# Mutational analysis of an antibody Fv against a DUF86 protein

The target is a DUF86 domain-containing protein from Chloroflexota. The site comprises a short loop, its flanking helices and a helical stretch from later in the chain, and presents a mixture of acidic, basic and hydrophobic side chains.

Target sequence: MSNEFLDYVEDILDAMEKAEILLDGVTFDELVNDFRINFAVFRALEIVGEATKRLPMTLRDQYPDVPWKEMAGMRDRIIHGYDVVEYKIVWDTIKRRIPIVRPHIQQILEDYEGA

Starting Fv: VH: EVQLQQSGAELVKPGASVKLSCTASGFSFKNNGSHWVKQRPEQGLEWIGRIIPVLGSTKYDPKFQGKATITADTSSNTAYLQLSSLTSEDTAVYYCARRYDFDYWGQGTTLTVSS VL: DIVLTQSQKFMSTSVGDRVSVTCKASQNIDDELAWYQQKPGQSPKALIYSASFRLSGVPDRFTGSGSGTDFTLTISNVQSEDLAEYFCQQDYSNPLTFGGGTKLEIK

All structures are predicted, and each binding outcome is computed from the modelled interface rather than measured. Residues marked heavy or light belong to the Fv and are numbered sequentially along each chain, not by an antibody scheme. Each variant is made from, and compared with, the best design so far, called the template.

## 1. Heavy D101T

Heavy D101T gives a poorer predicted binder and is not kept. Neither side chain at this CDR-H3 position makes steady contact with the target, but heavy G33 loses its backbone hydrogen bond to target D24. The effect may therefore be indirect, with the aspartate helping to position the binding loops.

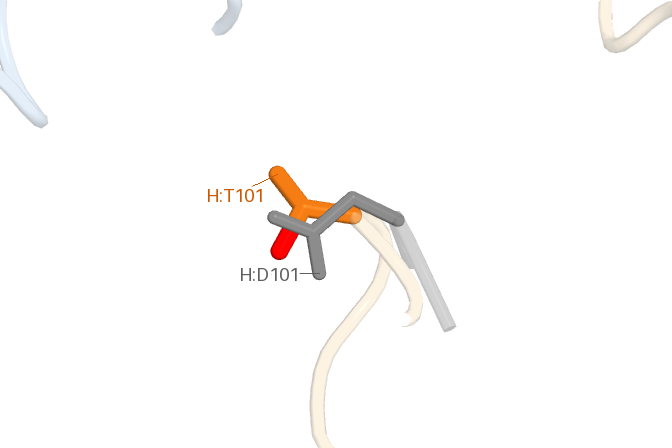
Heavy D101T, with the old side chain in gray and the new in orange; target residues, blue in close-ups, are too distant to appear here. In every panel, a dashed line is a polar contact in that particular model; the text goes by what most predictions agree on, which may be fewer bonds.

## 2. Heavy I52V/light E32Q

The heavy I52V/light E32Q variant is predicted to bind more tightly and becomes the template. In CDR-H2, valine rests against target D24 as isoleucine does. In CDR-L1, glutamine gives up a salt bridge to target K88, keeps the packing and hydrogen bond with target W91, and adds contact with target F28. Removing a negative charge near target D92 may help, although this variant cannot separate the two mutations.

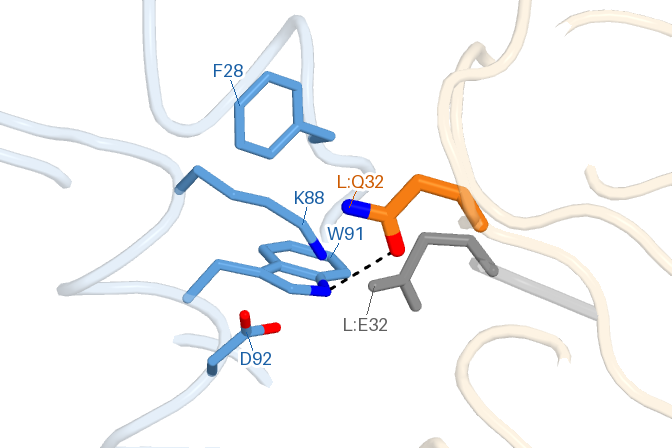
Light E32Q among target F28, K88, W91 and D92.

## 3. Heavy Y100S/light Q32E

Combining heavy Y100S/light Q32E yields a poorer predicted binder, so the template stands. In CDR-H3, serine preserves the contacts with target D24, but loses tyrosine's hydrogen bond to target E20 and replaces packing against target K95 with a hydrogen bond. The light-chain reversion restores both the salt bridge to target K88 and the like charge near target D92. Either mutation could be responsible.

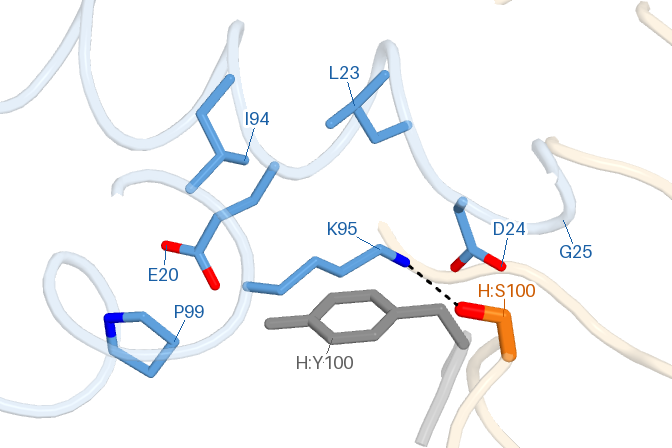
Heavy Y100S with nearby target residues, including E20, D24 and K95.

## 4. Light D91T

With light D91T, the Fv is predicted to bind far more weakly, and the mutation is discarded. The CDR-L3 aspartate forms a salt bridge with target K95, lies against target W91 and shares a backbone hydrogen bond with target F28. Threonine is uncharged and branches near the backbone, which could disturb this arrangement. The variant cannot be placed reliably on the target, so its contacts are unknown.

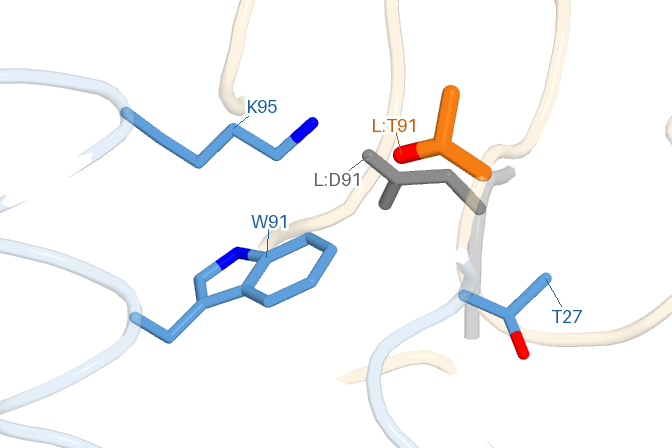
Light D91T beside target T27, W91 and K95.

## 5. Heavy R50S/L55V

Heavy R50S/L55V is a poorer predicted binder and is set aside. Both mutations shorten CDR-H2 side chains. Heavy R50 donates a hydrogen bond to the backbone of target D24, whereas serine only grazes target G25. Heavy L55 meets target I21, whereas valine finds no steady partner. Lost reach is a plausible cause at either position.

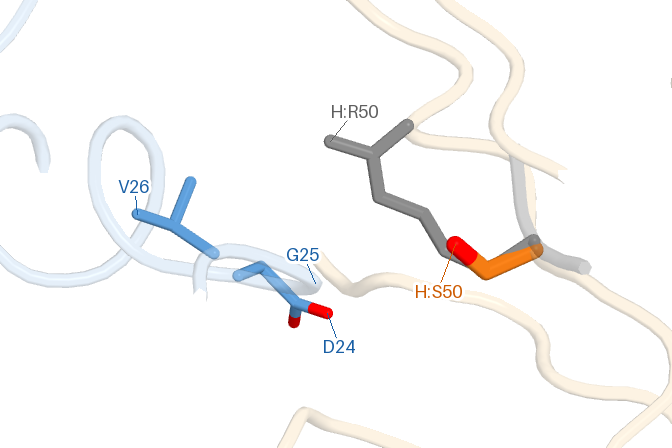
Heavy R50S next to target D24, G25 and V26.

## 6. Light F53I

Light F53I leaves predicted binding about the same and is not adopted. Both side chains at this CDR-L2 position lie against target R96, suggesting that an aliphatic group serves about as well as an aromatic ring.

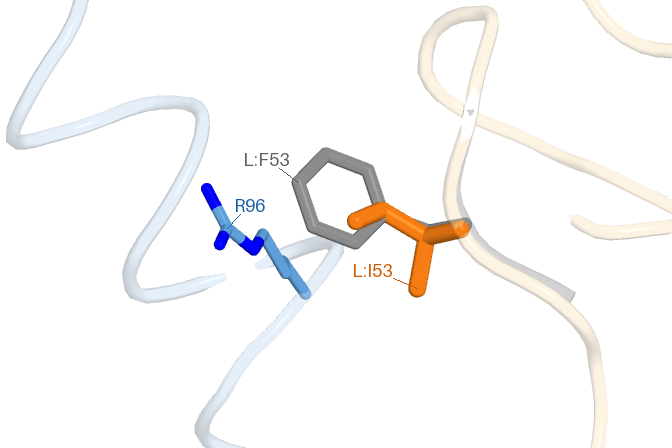
Light F53I alongside target R96.

## 7. Heavy V54I

The heavy V54I variant is predicted to bind about as tightly as the template, which keeps valine. Either residue gives CDR-H2 a hydrophobic contact with target I21, and the extra carbon of isoleucine reaches no new partner.

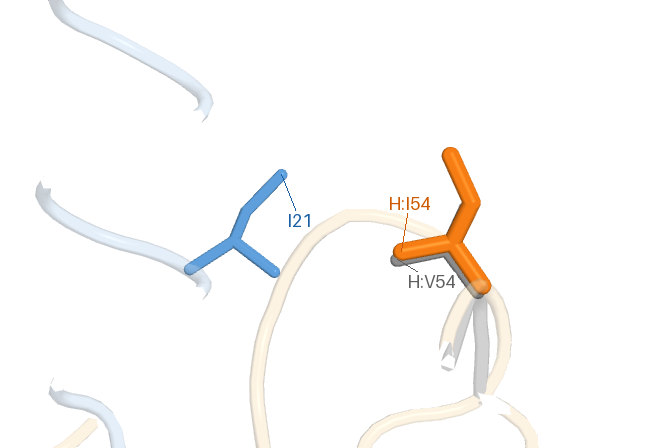
Heavy V54I with target I21.

## 8. Heavy R99L

Heavy R99L produces a far poorer predicted binder and is dropped. The CDR-H3 arginine forms a salt bridge with target E20 while lying near the like-charged target R102. Leucine can neither pair with the former nor repel the latter, and the variant has no dependable binding orientation. The salt bridge probably outweighs any repulsion.

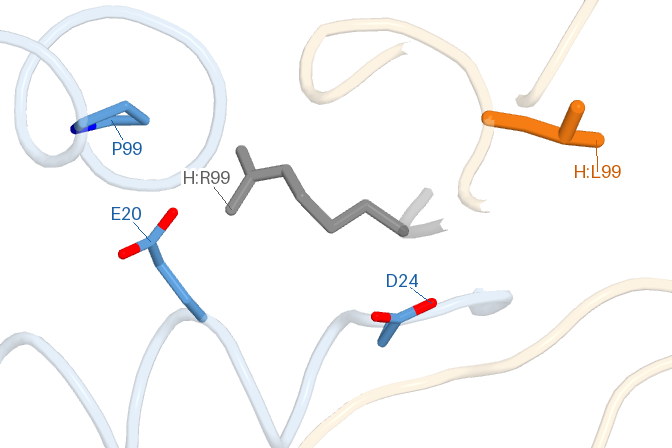
Heavy R99L, overlaid on the earlier design's pose, with target E20, D24 and P99.

## 9. Light D91F

An Fv carrying light D91F is predicted to bind far more weakly, so aspartate stays. Phenylalanine cannot form the salt bridge to target K95, and its ring may crowd the backbone hydrogen bond with target F28, although the modelled complex is too uncertain to show this. Since the smaller threonine also fares badly, bulk alone is an unlikely explanation.

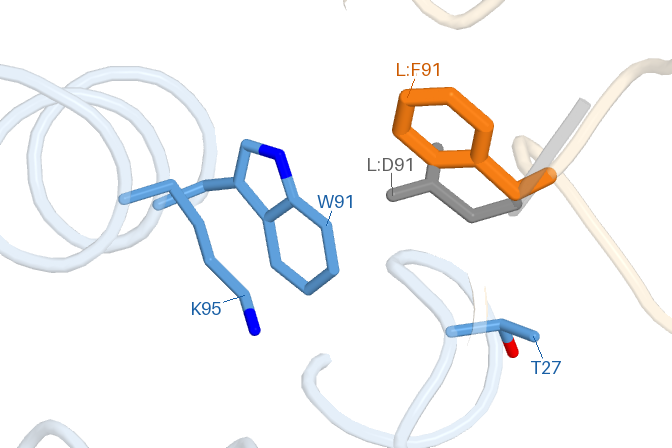
Light D91F near target T27, W91 and K95.

## 10. Heavy R99P/light D91S

The double mutation heavy R99P/light D91S makes a far poorer predicted binder and is not retained. It removes the charged partners of both target E20 and target K95, and proline may also distort CDR-H3. No trustworthy arrangement of the complex emerges, and the share of each mutation is unresolved.

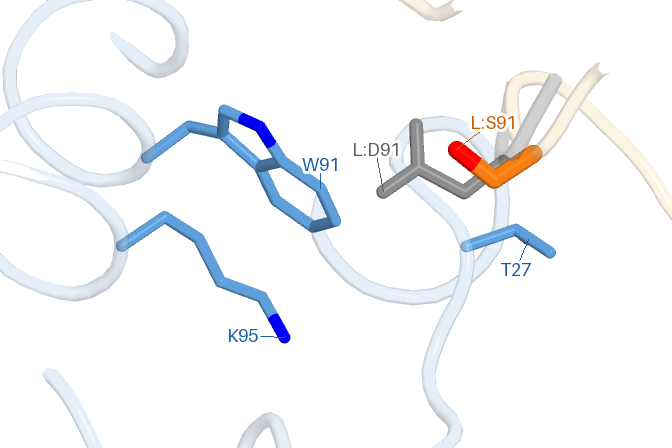
Light D91S with target T27, W91 and K95.

## 11. Heavy V52I

Reversion by heavy V52I makes no appreciable difference to predicted binding, and valine remains in the template. Both residues sit against target D24. This isolates one half of variant 2 and points to light E32Q as the likely source of that gain.

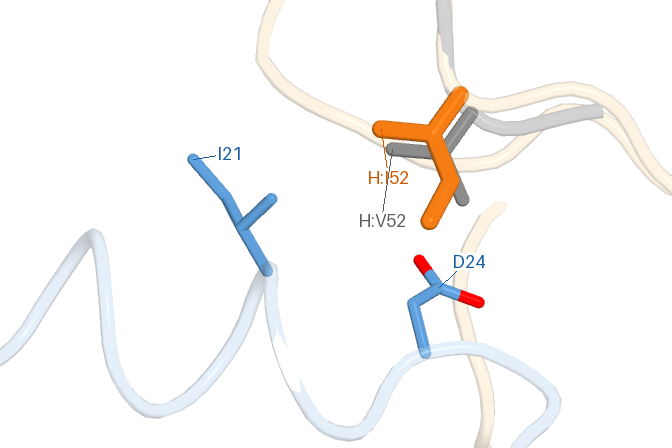
Heavy V52I beside target I21 and D24.

## 12. Light Y49H/S93A

Light Y49H/S93A is a comparable predicted binder and is not carried forward. The framework tyrosine leans on target R96, while histidine only brushes target K95 and R96. In CDR-L3, alanine loses serine's hydrogen bond to target D29 and has just marginal contact with target T27 and D29. Neither original interaction appears essential.

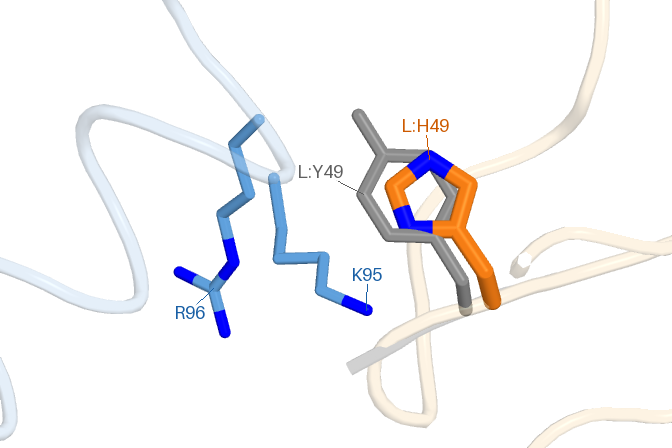
Light Y49H near target K95 and R96.

## 13. Heavy S57D/Y100D

With heavy S57D/Y100D, the Fv is predicted to bind more tightly, and both mutations enter the template. Heavy position 57, in CDR-H2, has no steady target contact before or after. At heavy position 100, aspartate loses the hydrogen bond to target E20 but keeps the packing and backbone hydrogen bond with target D24. It gains a salt bridge to target K95 and fits against target G25, hydrogen bonding to its backbone.

These gains plausibly outweigh the like charge near target D24 and the loss of heavy V52's contact with that residue. A contribution from heavy S57D cannot be excluded.

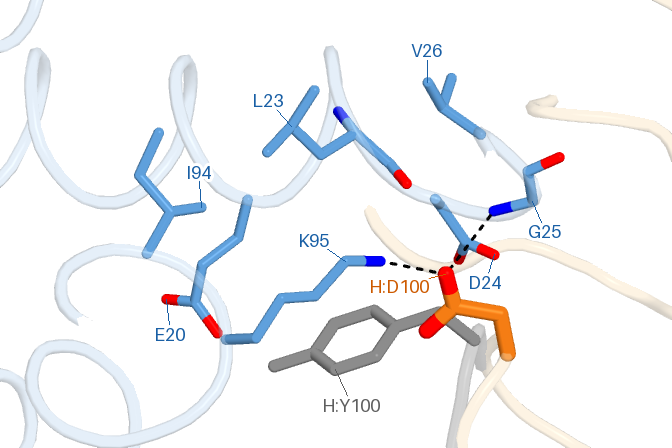
Heavy Y100D with surrounding target residues, including E20, D24, G25 and K95.

## 14. Light D30L

Light D30L gives a better predicted binder, which becomes the template. The CDR-L1 aspartate scarcely reaches target F28, whereas leucine settles against it. A nonpolar side chain suits an aromatic ring, so the gain probably comes from burying hydrophobic surface.

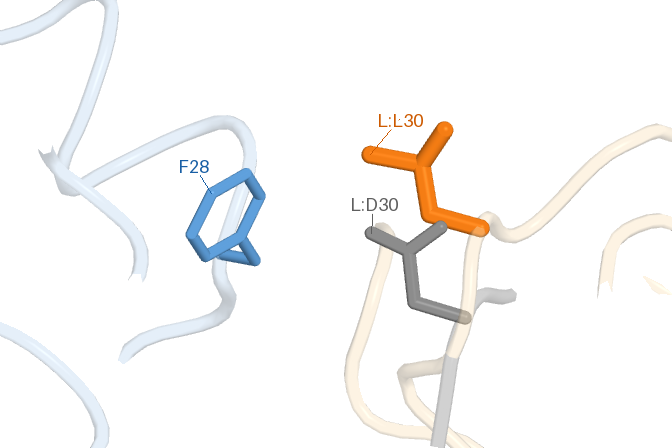
Light D30L next to target F28.

## 15. Heavy F102E

The heavy F102E variant is predicted to bind more weakly and is discarded. Neither residue at this CDR-H3 position steadily touches the target, and heavy R99 even gains contact with target D24. The contacts do not explain the result; the phenylalanine may support the loop from within the Fv.

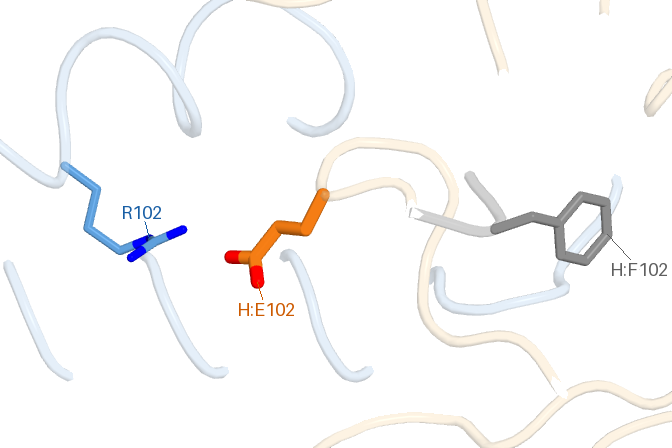
Heavy F102E and target R102, with the old binder overlaid on the new pose.

## 16. Heavy P53L/light D91S

Heavy P53L/light D91S is a poorer predicted binder, leaving the template unchanged. Heavy position 53, in CDR-H2, makes no steady target contact with either residue. Light D91 no longer pairs with target K95 in this template, but still contacts target W91 and shares a backbone hydrogen bond with target F28. Serine only skims target T27 and F28, and hydrogen bonds from light Q32 to target K88 and light S93 to target D29 disappear. This suggests a loosened light-chain interface, though removing the proline may also matter.

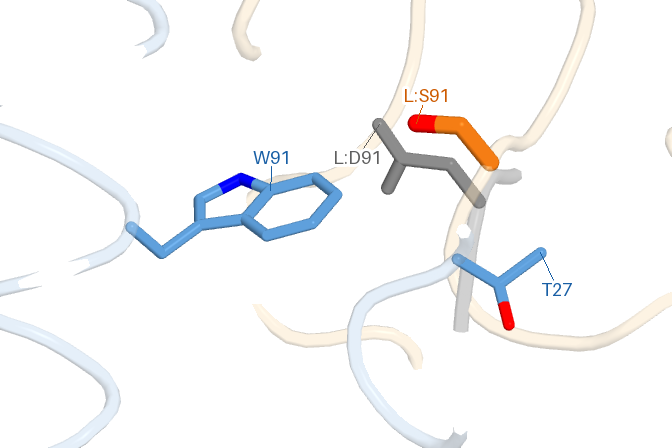
Light D91S beside target T27 and W91.

## Final design and site preferences

The best design is variant 14, which carries heavy I52V/S57D/Y100D and light D30L/E32Q. It is predicted to bind far more tightly than the starting Fv, and its interface is modelled with confidence.

Final Fv: VH: EVQLQQSGAELVKPGASVKLSCTASGFSFKNNGSHWVKQRPEQGLEWIGRIVPVLGDTKYDPKFQGKATITADTSSNTAYLQLSSLTSEDTAVYYCARRDDFDYWGQGTTLTVSS VL: DIVLTQSQKFMSTSVGDRVSVTCKASQNILDQLAWYQQKPGQSPKALIYSASFRLSGVPDRFTGSGSGTDFTLTISNVQSEDLAEYFCQQDYSNPLTFGGGTKLEIK

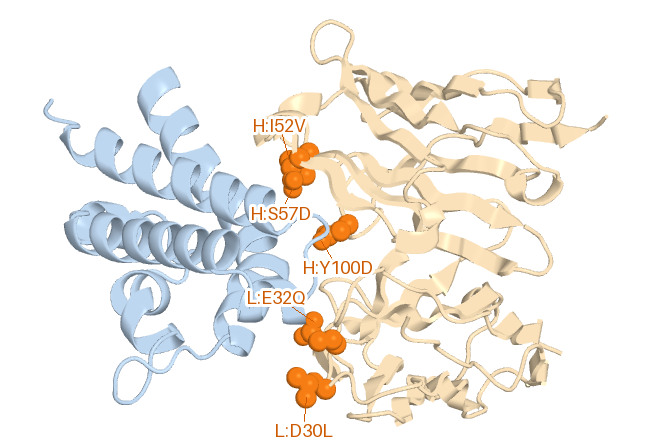
The final complex, with the target in pale blue, the binder in pale orange and side chains that differ from the start as orange spheres.

The predictions most strongly favor keeping arginine at heavy 99, opposite target E20, and aspartate at light 91, against target F28 and W91. Every variant that replaces either is a poorer predicted binder. Around target D24 and G25, the favored design offers hydrogen bonds from heavy G33, H35, R50, K59 and D100. The last also pairs with target K95, although its benefit is seen only together with heavy S57D.

Near target F28, the predictions favor uncharged side chains over acids at two positions: hydrophobic leucine at light 30 and polar glutamine at light 32. Nonpolar heavy V54 and L55 cover target I21, and conservative hydrophobic exchanges at heavy 52, heavy 54 and light 53 change little. The models argue against shortening heavy R50 and L55 together, and against treating heavy D101 and F102 as free to vary simply because they lack steady contact with the target.